Designing a minibinder against a bacterial cold shock domain

A binder at this site must cover exposed aromatic rings on a β-sheet while accommodating the charged and polar side chains around them. The target is a bacterial cold shock domain-containing protein, whose fold is known for binding single-stranded nucleic acids.

Target sequence: MATGHVKWFNRRKGFGFITRGSGEDIFVHYSQISEDEQRGLEQGEKVEFELCQGPNGLHATNVHRKGKSPLQEERHPRKERRST

Starting binder, 93 residues: QHNGKKYTAKKFFSDGMTNYIVQLSKTERADIKMFEDDGKVRLVILFYNIIGNEEYLFDMIIFAPEKKLSRAEKALRKFFKYIGVVKIEVINQ

The two are predicted to dock like this:
């Protein structure tokens, strides 16, 4: 499991990049992110993901906002469910 | 993928990117995207299986960022030669 920050994600383009603490940019395609998570992938957002070494480069899989995977992480207290 | 077939790439500009589409077969398509990011030029190639109206990503090539457009274009030309793209048709998408 790796972490980084969203550099940018563009829903019209269907992809974006995550910057790791090392400064390297990791490609992410929309198919690796749920539609609800895609709405929250704004610049600077902390994310967890798996690095995948493909035959033609590194990319991110199973991308989730850090602290959002348990459903209760929020800046906004009005989250619909509080289960874990 | 070099199978002896010859392809035409359809080129268009959309979403701030130069796009190319290569229909590799009835069920396989390559989407090529070239764009500026942080003052460098990026080239990304996405390969899809097309089943009905649905597309499924099955492979990709993520090129290192280039300082000059001409270097990214050179990389794309090599890729086109390798897969058999022999013509570029500019379209409106």
């Amino acid at each position: 499991m790796a972490t980084g920050h969203v550099k940018w994600f563009n829903r019209r383009k269907g992809f974006g990049f995550i910057t790791r603490g090392s400064g390297e940019d990791i490609f992410v395609h929309y198919s690796q992110i749920s539609e609800d998570e895609q709405r929250g992938l704004e610049q600077g957002e902390k994310v967890e993901f798996e690095l995948c070494q493909g035959p033609n480069g590194l990319h991110a899989t199973n991308v989730h906002r850090k602290g959002k995977s348990p459903l209760q992480e929020e800046r906004h207290p009005r989250k619909e469910r509080r289960s874990t | 993928q070099h199978n002896g077939k010859k392809y035409t790439a359809k080129k268009f500009f959309s979403d701030g990117m130069t796009n190319y589409i290569v229909q590799l077969s009835k069920t396989e398509r390559a989407d090529i995207k070239m764009f500026e990011d942080d003052g460098k030029v990026r080239l990304v190639i996405l390969f899809y299986n097309i089943i009905g109206n649905e597309e499924y990503l099955f492979d990709m090539i993520i090129f290192a960022p280039e300082k000059k457009l001409s270097r990214a274009e050179k990389a794309l030309r090599k890729f086109f030669k390798y897969i058999g793209v022999v013509k570029i048709e500019v379209i409106n998408q």

All structures and outcomes here are computed, and none has been checked by experiment. Each trial mutates the reference, meaning the best binder so far, and is compared with it.

Trial 1. Problem: Binder loop residue F63 has no stable contact with the target. Identify the impact of F63Y on predicted binding strength. Solution: Predicted binding strength increases, and Y63 enters the reference. Tyrosine makes no stable contact either, so the interface does not explain the gain.

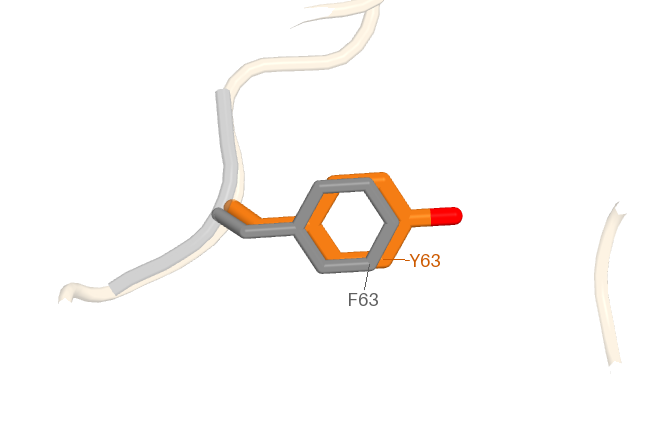
F63Y, with no target residue close enough to draw; close-ups show the old side chain in gray, the new in orange and target residues in blue. The close-ups each come from a single predicted structure, whose polar contacts are dashed; the text goes by what most predictions agree on, which may be fewer bonds.

Trial 2. Problem: Binder loop residue D38 forms a salt bridge with target K7 and lies near the like-charged target D25. Does predicted binding go down after D38Q? Solution: Yes, it goes down, so D38 stays. Glutamine still touches K7 but lacks a charge. The salt bridge is probably worth more than relief from repulsion by D25.

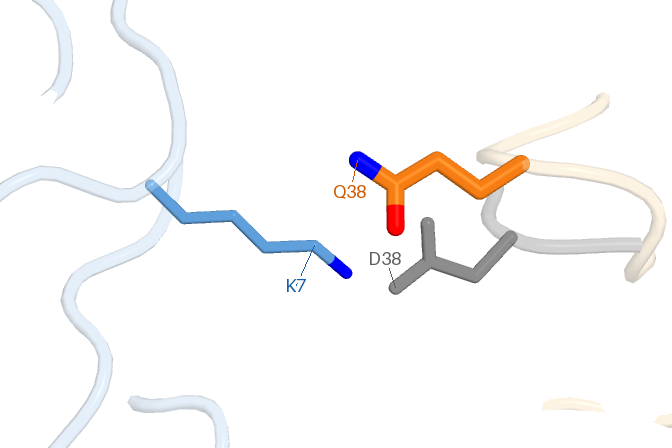
D38Q with target K7.

Trial 3. Problem: Binder R42, on strand 4, rests against target F17 and pairs with target D25, near target K7. On strand 5, D59 grazes target N56 and I61 leans against it. Summarise the predicted consequence of R42K+D59H+I61L. Solution: Greatly reduced binding is predicted, and the set is dropped. K42 keeps arginine's contacts, H59 has no lasting partner, and L61 shifts to target P55. Binder I62 loses its backbone hydrogen bond with N56. Disturbance of strand 5 may contribute, but no single mutation can be blamed.

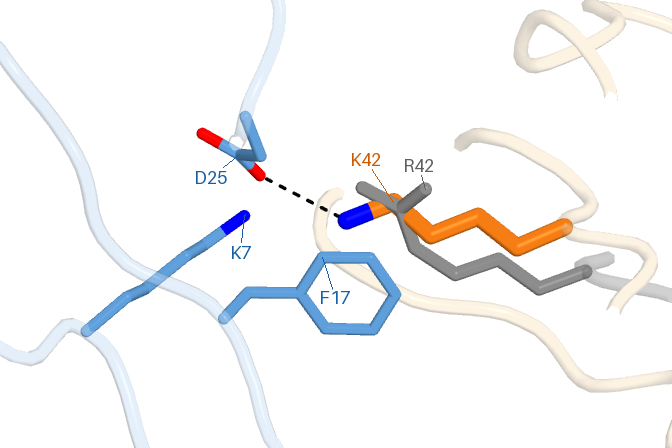
R42K with target K7, F17 and D25.

Trial 4. Problem: Binder K74, in helix 1, makes no lasting target contact. How does K74R affect modelled binding strength? Solution: Modelled strength is essentially unaffected, and K74 stays. Arginine preserves the charge and likewise finds no partner on the target.

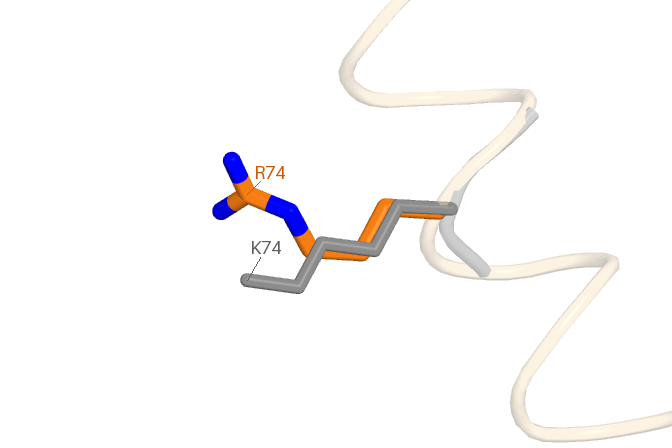
K74R, with no target residue close enough to draw.

Trial 5. Problem: Binder I61, on strand 5, lies against target N56. After I61A, does predicted binding fall? Solution: Yes, it falls, so I61 stays. Alanine hardly reaches N56, and the backbone hydrogen bond from binder I62 to N56 disappears. That bond also vanished in the variant containing I61L, suggesting that isoleucine's β-branched shape helps position the strand.

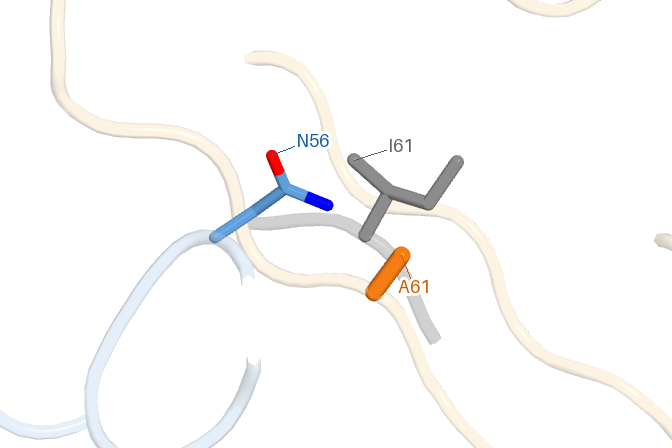
I61A with target N56.

Trial 6. Problem: Binder A64, in a loop, and A72 and A75, in helix 1, have no persistent target contacts. Summarise the computed effect of A64K+A72V+A75K. Solution: Computed binding is enhanced, and all three join the reference. None gains a persistent contact, so the benefit may be indirect and cannot be assigned to any one mutation.

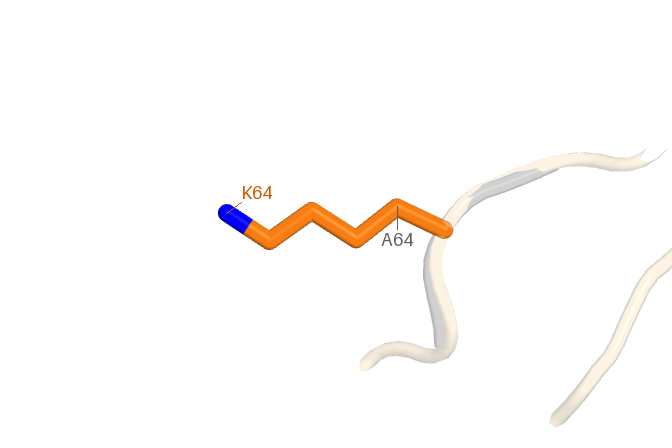
A64K, with no target residue close enough to draw.

Trial 7. Problem: Binder F35, on strand 3, nestles against target W8, F15 and F17. Identify the impact of F35H on predicted binding strength. Solution: Predicted strength decreases sharply, and F35 stays. The complex can no longer be modelled reliably, leaving the new contacts unknown. A smaller, more polar ring probably suits this hydrophobic cluster poorly.

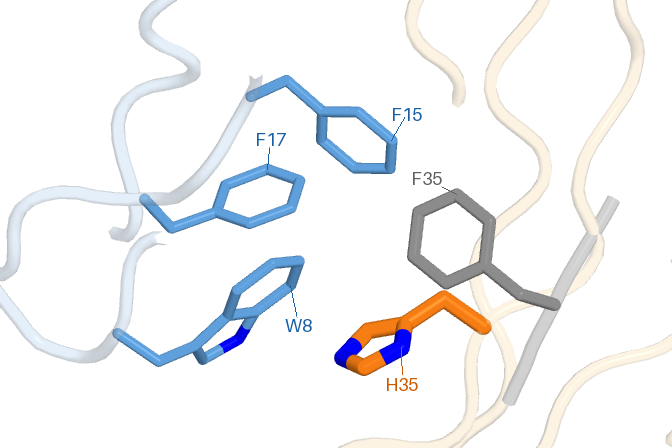
F35H with target W8, F15 and F17.

Trial 8. Problem: Binder loop residue Y63 has no stable target partner. Is binding expected to go down after Y63I? Solution: Yes, it is expected to weaken, so Y63 stays. Isoleucine has no stable partner either. Tyrosine outperforms both phenylalanine and isoleucine here, for reasons the contacts do not reveal.

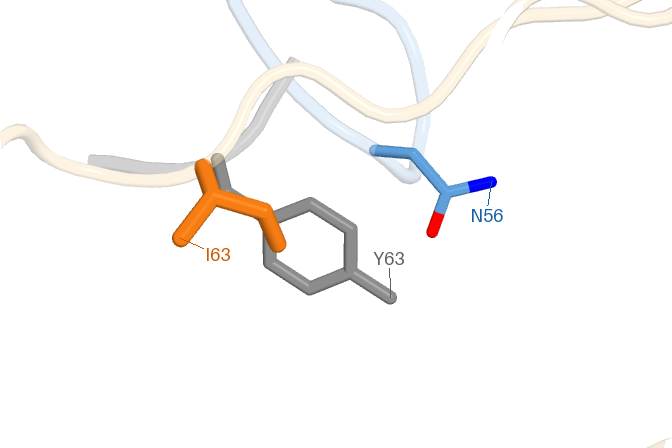
Y63I with target N56.

Trial 9. Problem: Binder I62, on strand 5, touches target F27. Summarise the predicted consequence of I62L. Solution: Predicted binding is essentially unaltered, and I62 stays. Leucine keeps the F27 contact, suggesting that either hydrophobic shape fits. It also shows the backbone hydrogen bond to target N56, which comes and goes in models with isoleucine.

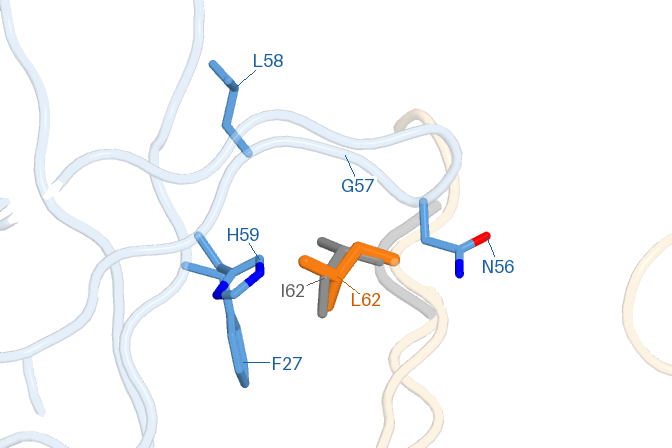
I62L with target F27, N56 and H59 among its neighbours.

Trial 10. Problem: Binder loop residue D15 forms a salt bridge with target R12 and touches target K13. What does D15E do to modelled binding strength? Solution: Modelled strength is about the same, and D15 stays. Glutamate keeps the bridge and lies against R12 instead of K13. This loop seems to accommodate the extra length.

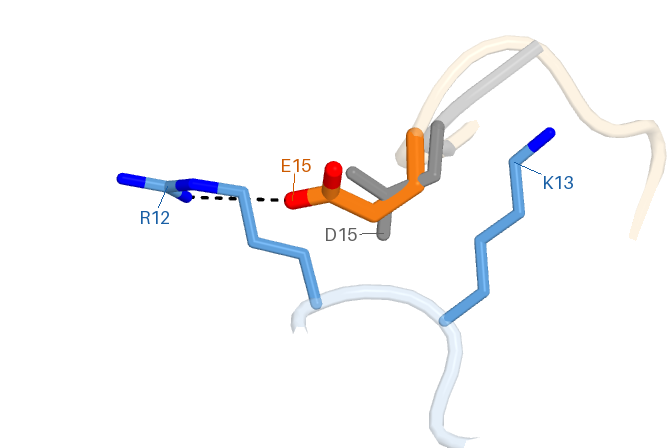
D15E with target R12 and K13.

Trial 11. Problem: Binder V44, on strand 4, sits against target F27. Does predicted binding drop after V44Y? Solution: Yes, it drops steeply, so V44 stays. No trustworthy bound arrangement emerges. Tyrosine is probably too bulky for the space valine fills between the two sheets.

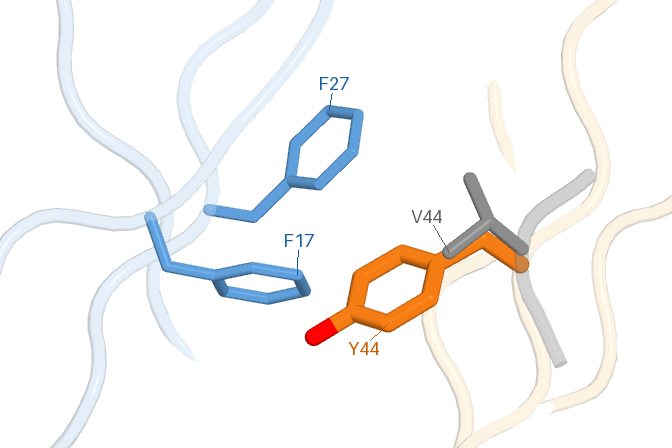
V44Y with target F17 and F27.

Trial 12. Problem: Binder K33, on strand 3, lies against target F15. Summarise the computed consequence of K33S. Solution: Computed binding is enhanced, and S33 joins the reference. Serine keeps the F15 contact and hydrogen-bonds to target K13, as binder N19 now does too. Binder M17 gains contact with target W8, and V44 with F15, while R42 loses some packing against target D25. Removing a long, positive side chain near K13 plausibly lets the surfaces settle together.

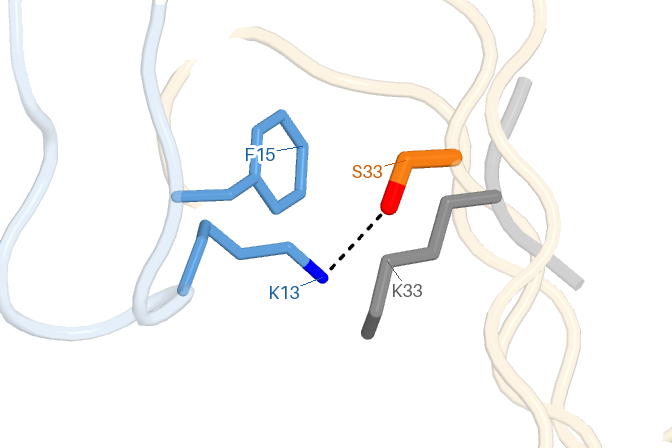
K33S with target K13 and F15.

Trial 13. Problem: Binder D15 now touches target N10, R12 and K13, retaining its salt bridge with R12. Identify the impact of D15N on predicted binding strength. Solution: Predicted strength is largely unaffected, and D15 stays. Asparagine keeps only a contact with R12, without the bridge. That ion pair apparently contributes little, perhaps because water competes for it.

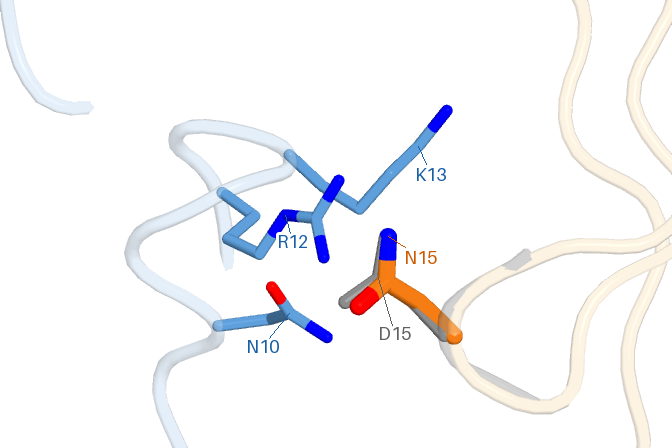
D15N with target N10, R12 and K13.

Trial 14. Problem: Binder E55, on strand 5, just brushes target Y30. Does modelled binding go down after E55A? Solution: No, it stays about level, and E55 is retained. A backbone hydrogen bond to Y30 appears without a clear benefit, and the glutamate side chain seems dispensable.

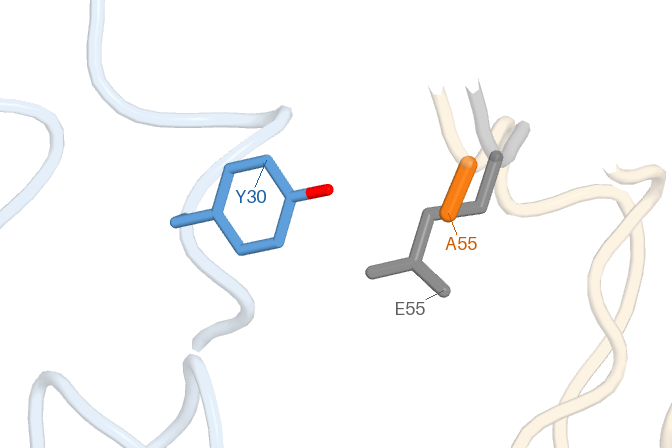
E55A with target Y30.

Trial 15. Problem: Binder Y48, on strand 4, touches and hydrogen-bonds to target H29. On strand 5, L57 also meets H29, while E55 skims target Y30. Summarise the predicted consequence of Y48Q+E55V+L57Q. Solution: Reduced binding is predicted, and the set is discarded. Q48 has no lasting contact, Q57 still meets H29, and V55 only skims Y30. Binder D31 gains a salt bridge with target K13, while L46 loses contact with target F15. Poorer coverage of H29 is a plausible cause, though the mutations are not separated.

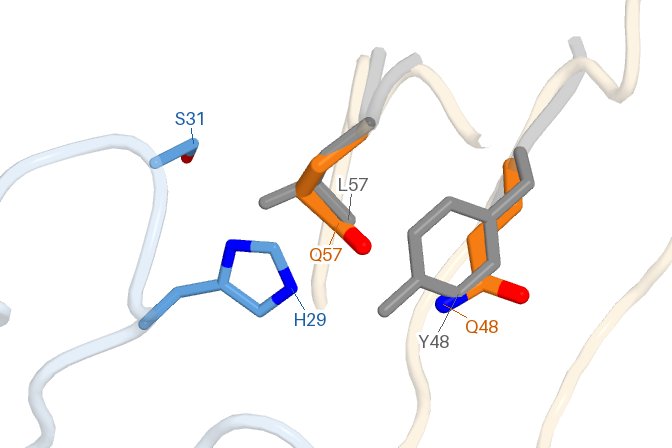
L57Q and Y48Q with target H29 and S31.

Trial 16. Problem: Binder F35 still contacts target W8, F15 and F17. How does F35Q affect predicted binding strength? Solution: Predicted strength decreases, so F35 stays. Glutamine touches W8 and F15 and hydrogen-bonds to target N10, but misses F17. Elsewhere, binder S33, M60 and I62 gain contacts with target K13, N56 and F17 respectively. Binder D15 and M17 lose contact with K13, and M17 also with W8. As with histidine, polar chemistry seems a poor substitute for a hydrophobic ring.

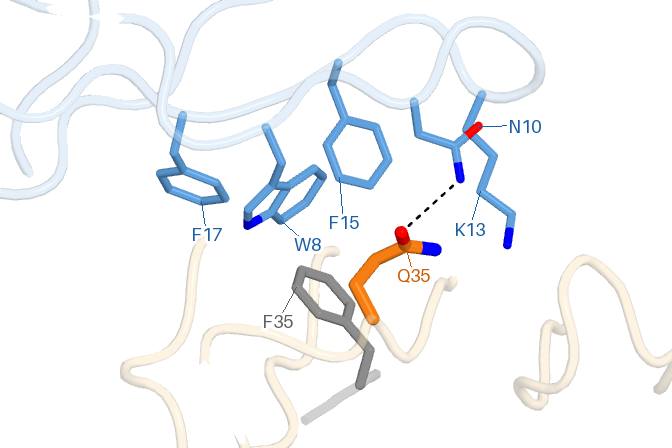
F35Q with target W8, N10, K13, F15 and F17.

The best design is the reference left by trial 12, carrying F63Y+A64K+A72V+A75K+K33S. It is predicted to bind far better than the start, with a confidently modelled interface.

Final binder: QHNGKKYTAKKFFSDGMTNYIVQLSKTERADISMFEDDGKVRLVILFYNIIGNEEYLFDMIIYKPEKKLSRVEKKLRKFFKYIGVVKIEVINQ

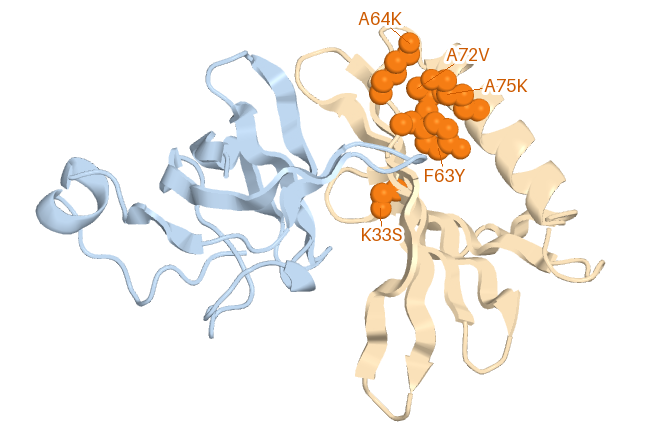
The final complex, with the target in pale blue, the binder in pale orange and side chains that differ from the start as orange spheres.

The predictions favor a close hydrophobic fit over the target's aromatic face: phenylalanine at binder position 35 against W8, F15 and F17, and compact valine at 44 against F15 and F27. Binder M17, L46, M60 and either isoleucine or leucine at 62 extend that cover. Around it, they favor serine at 33 near target K13, aspartate at 38 for target K7, and isoleucine at 61 beside target N56. Keeping binder Y48 and L57 against target H29, and R42 by target D25, is prudent, although these were changed only in groups.

Binder positions 15, 55 and 74 tolerate the single substitutions tried, while Y63 and the K64, V72 and K75 set help in the models without stable target contacts. The predictions argue against polar residues at 35, a bulky ring at 44, loss of the charge at 38 and a shortened side chain at 61.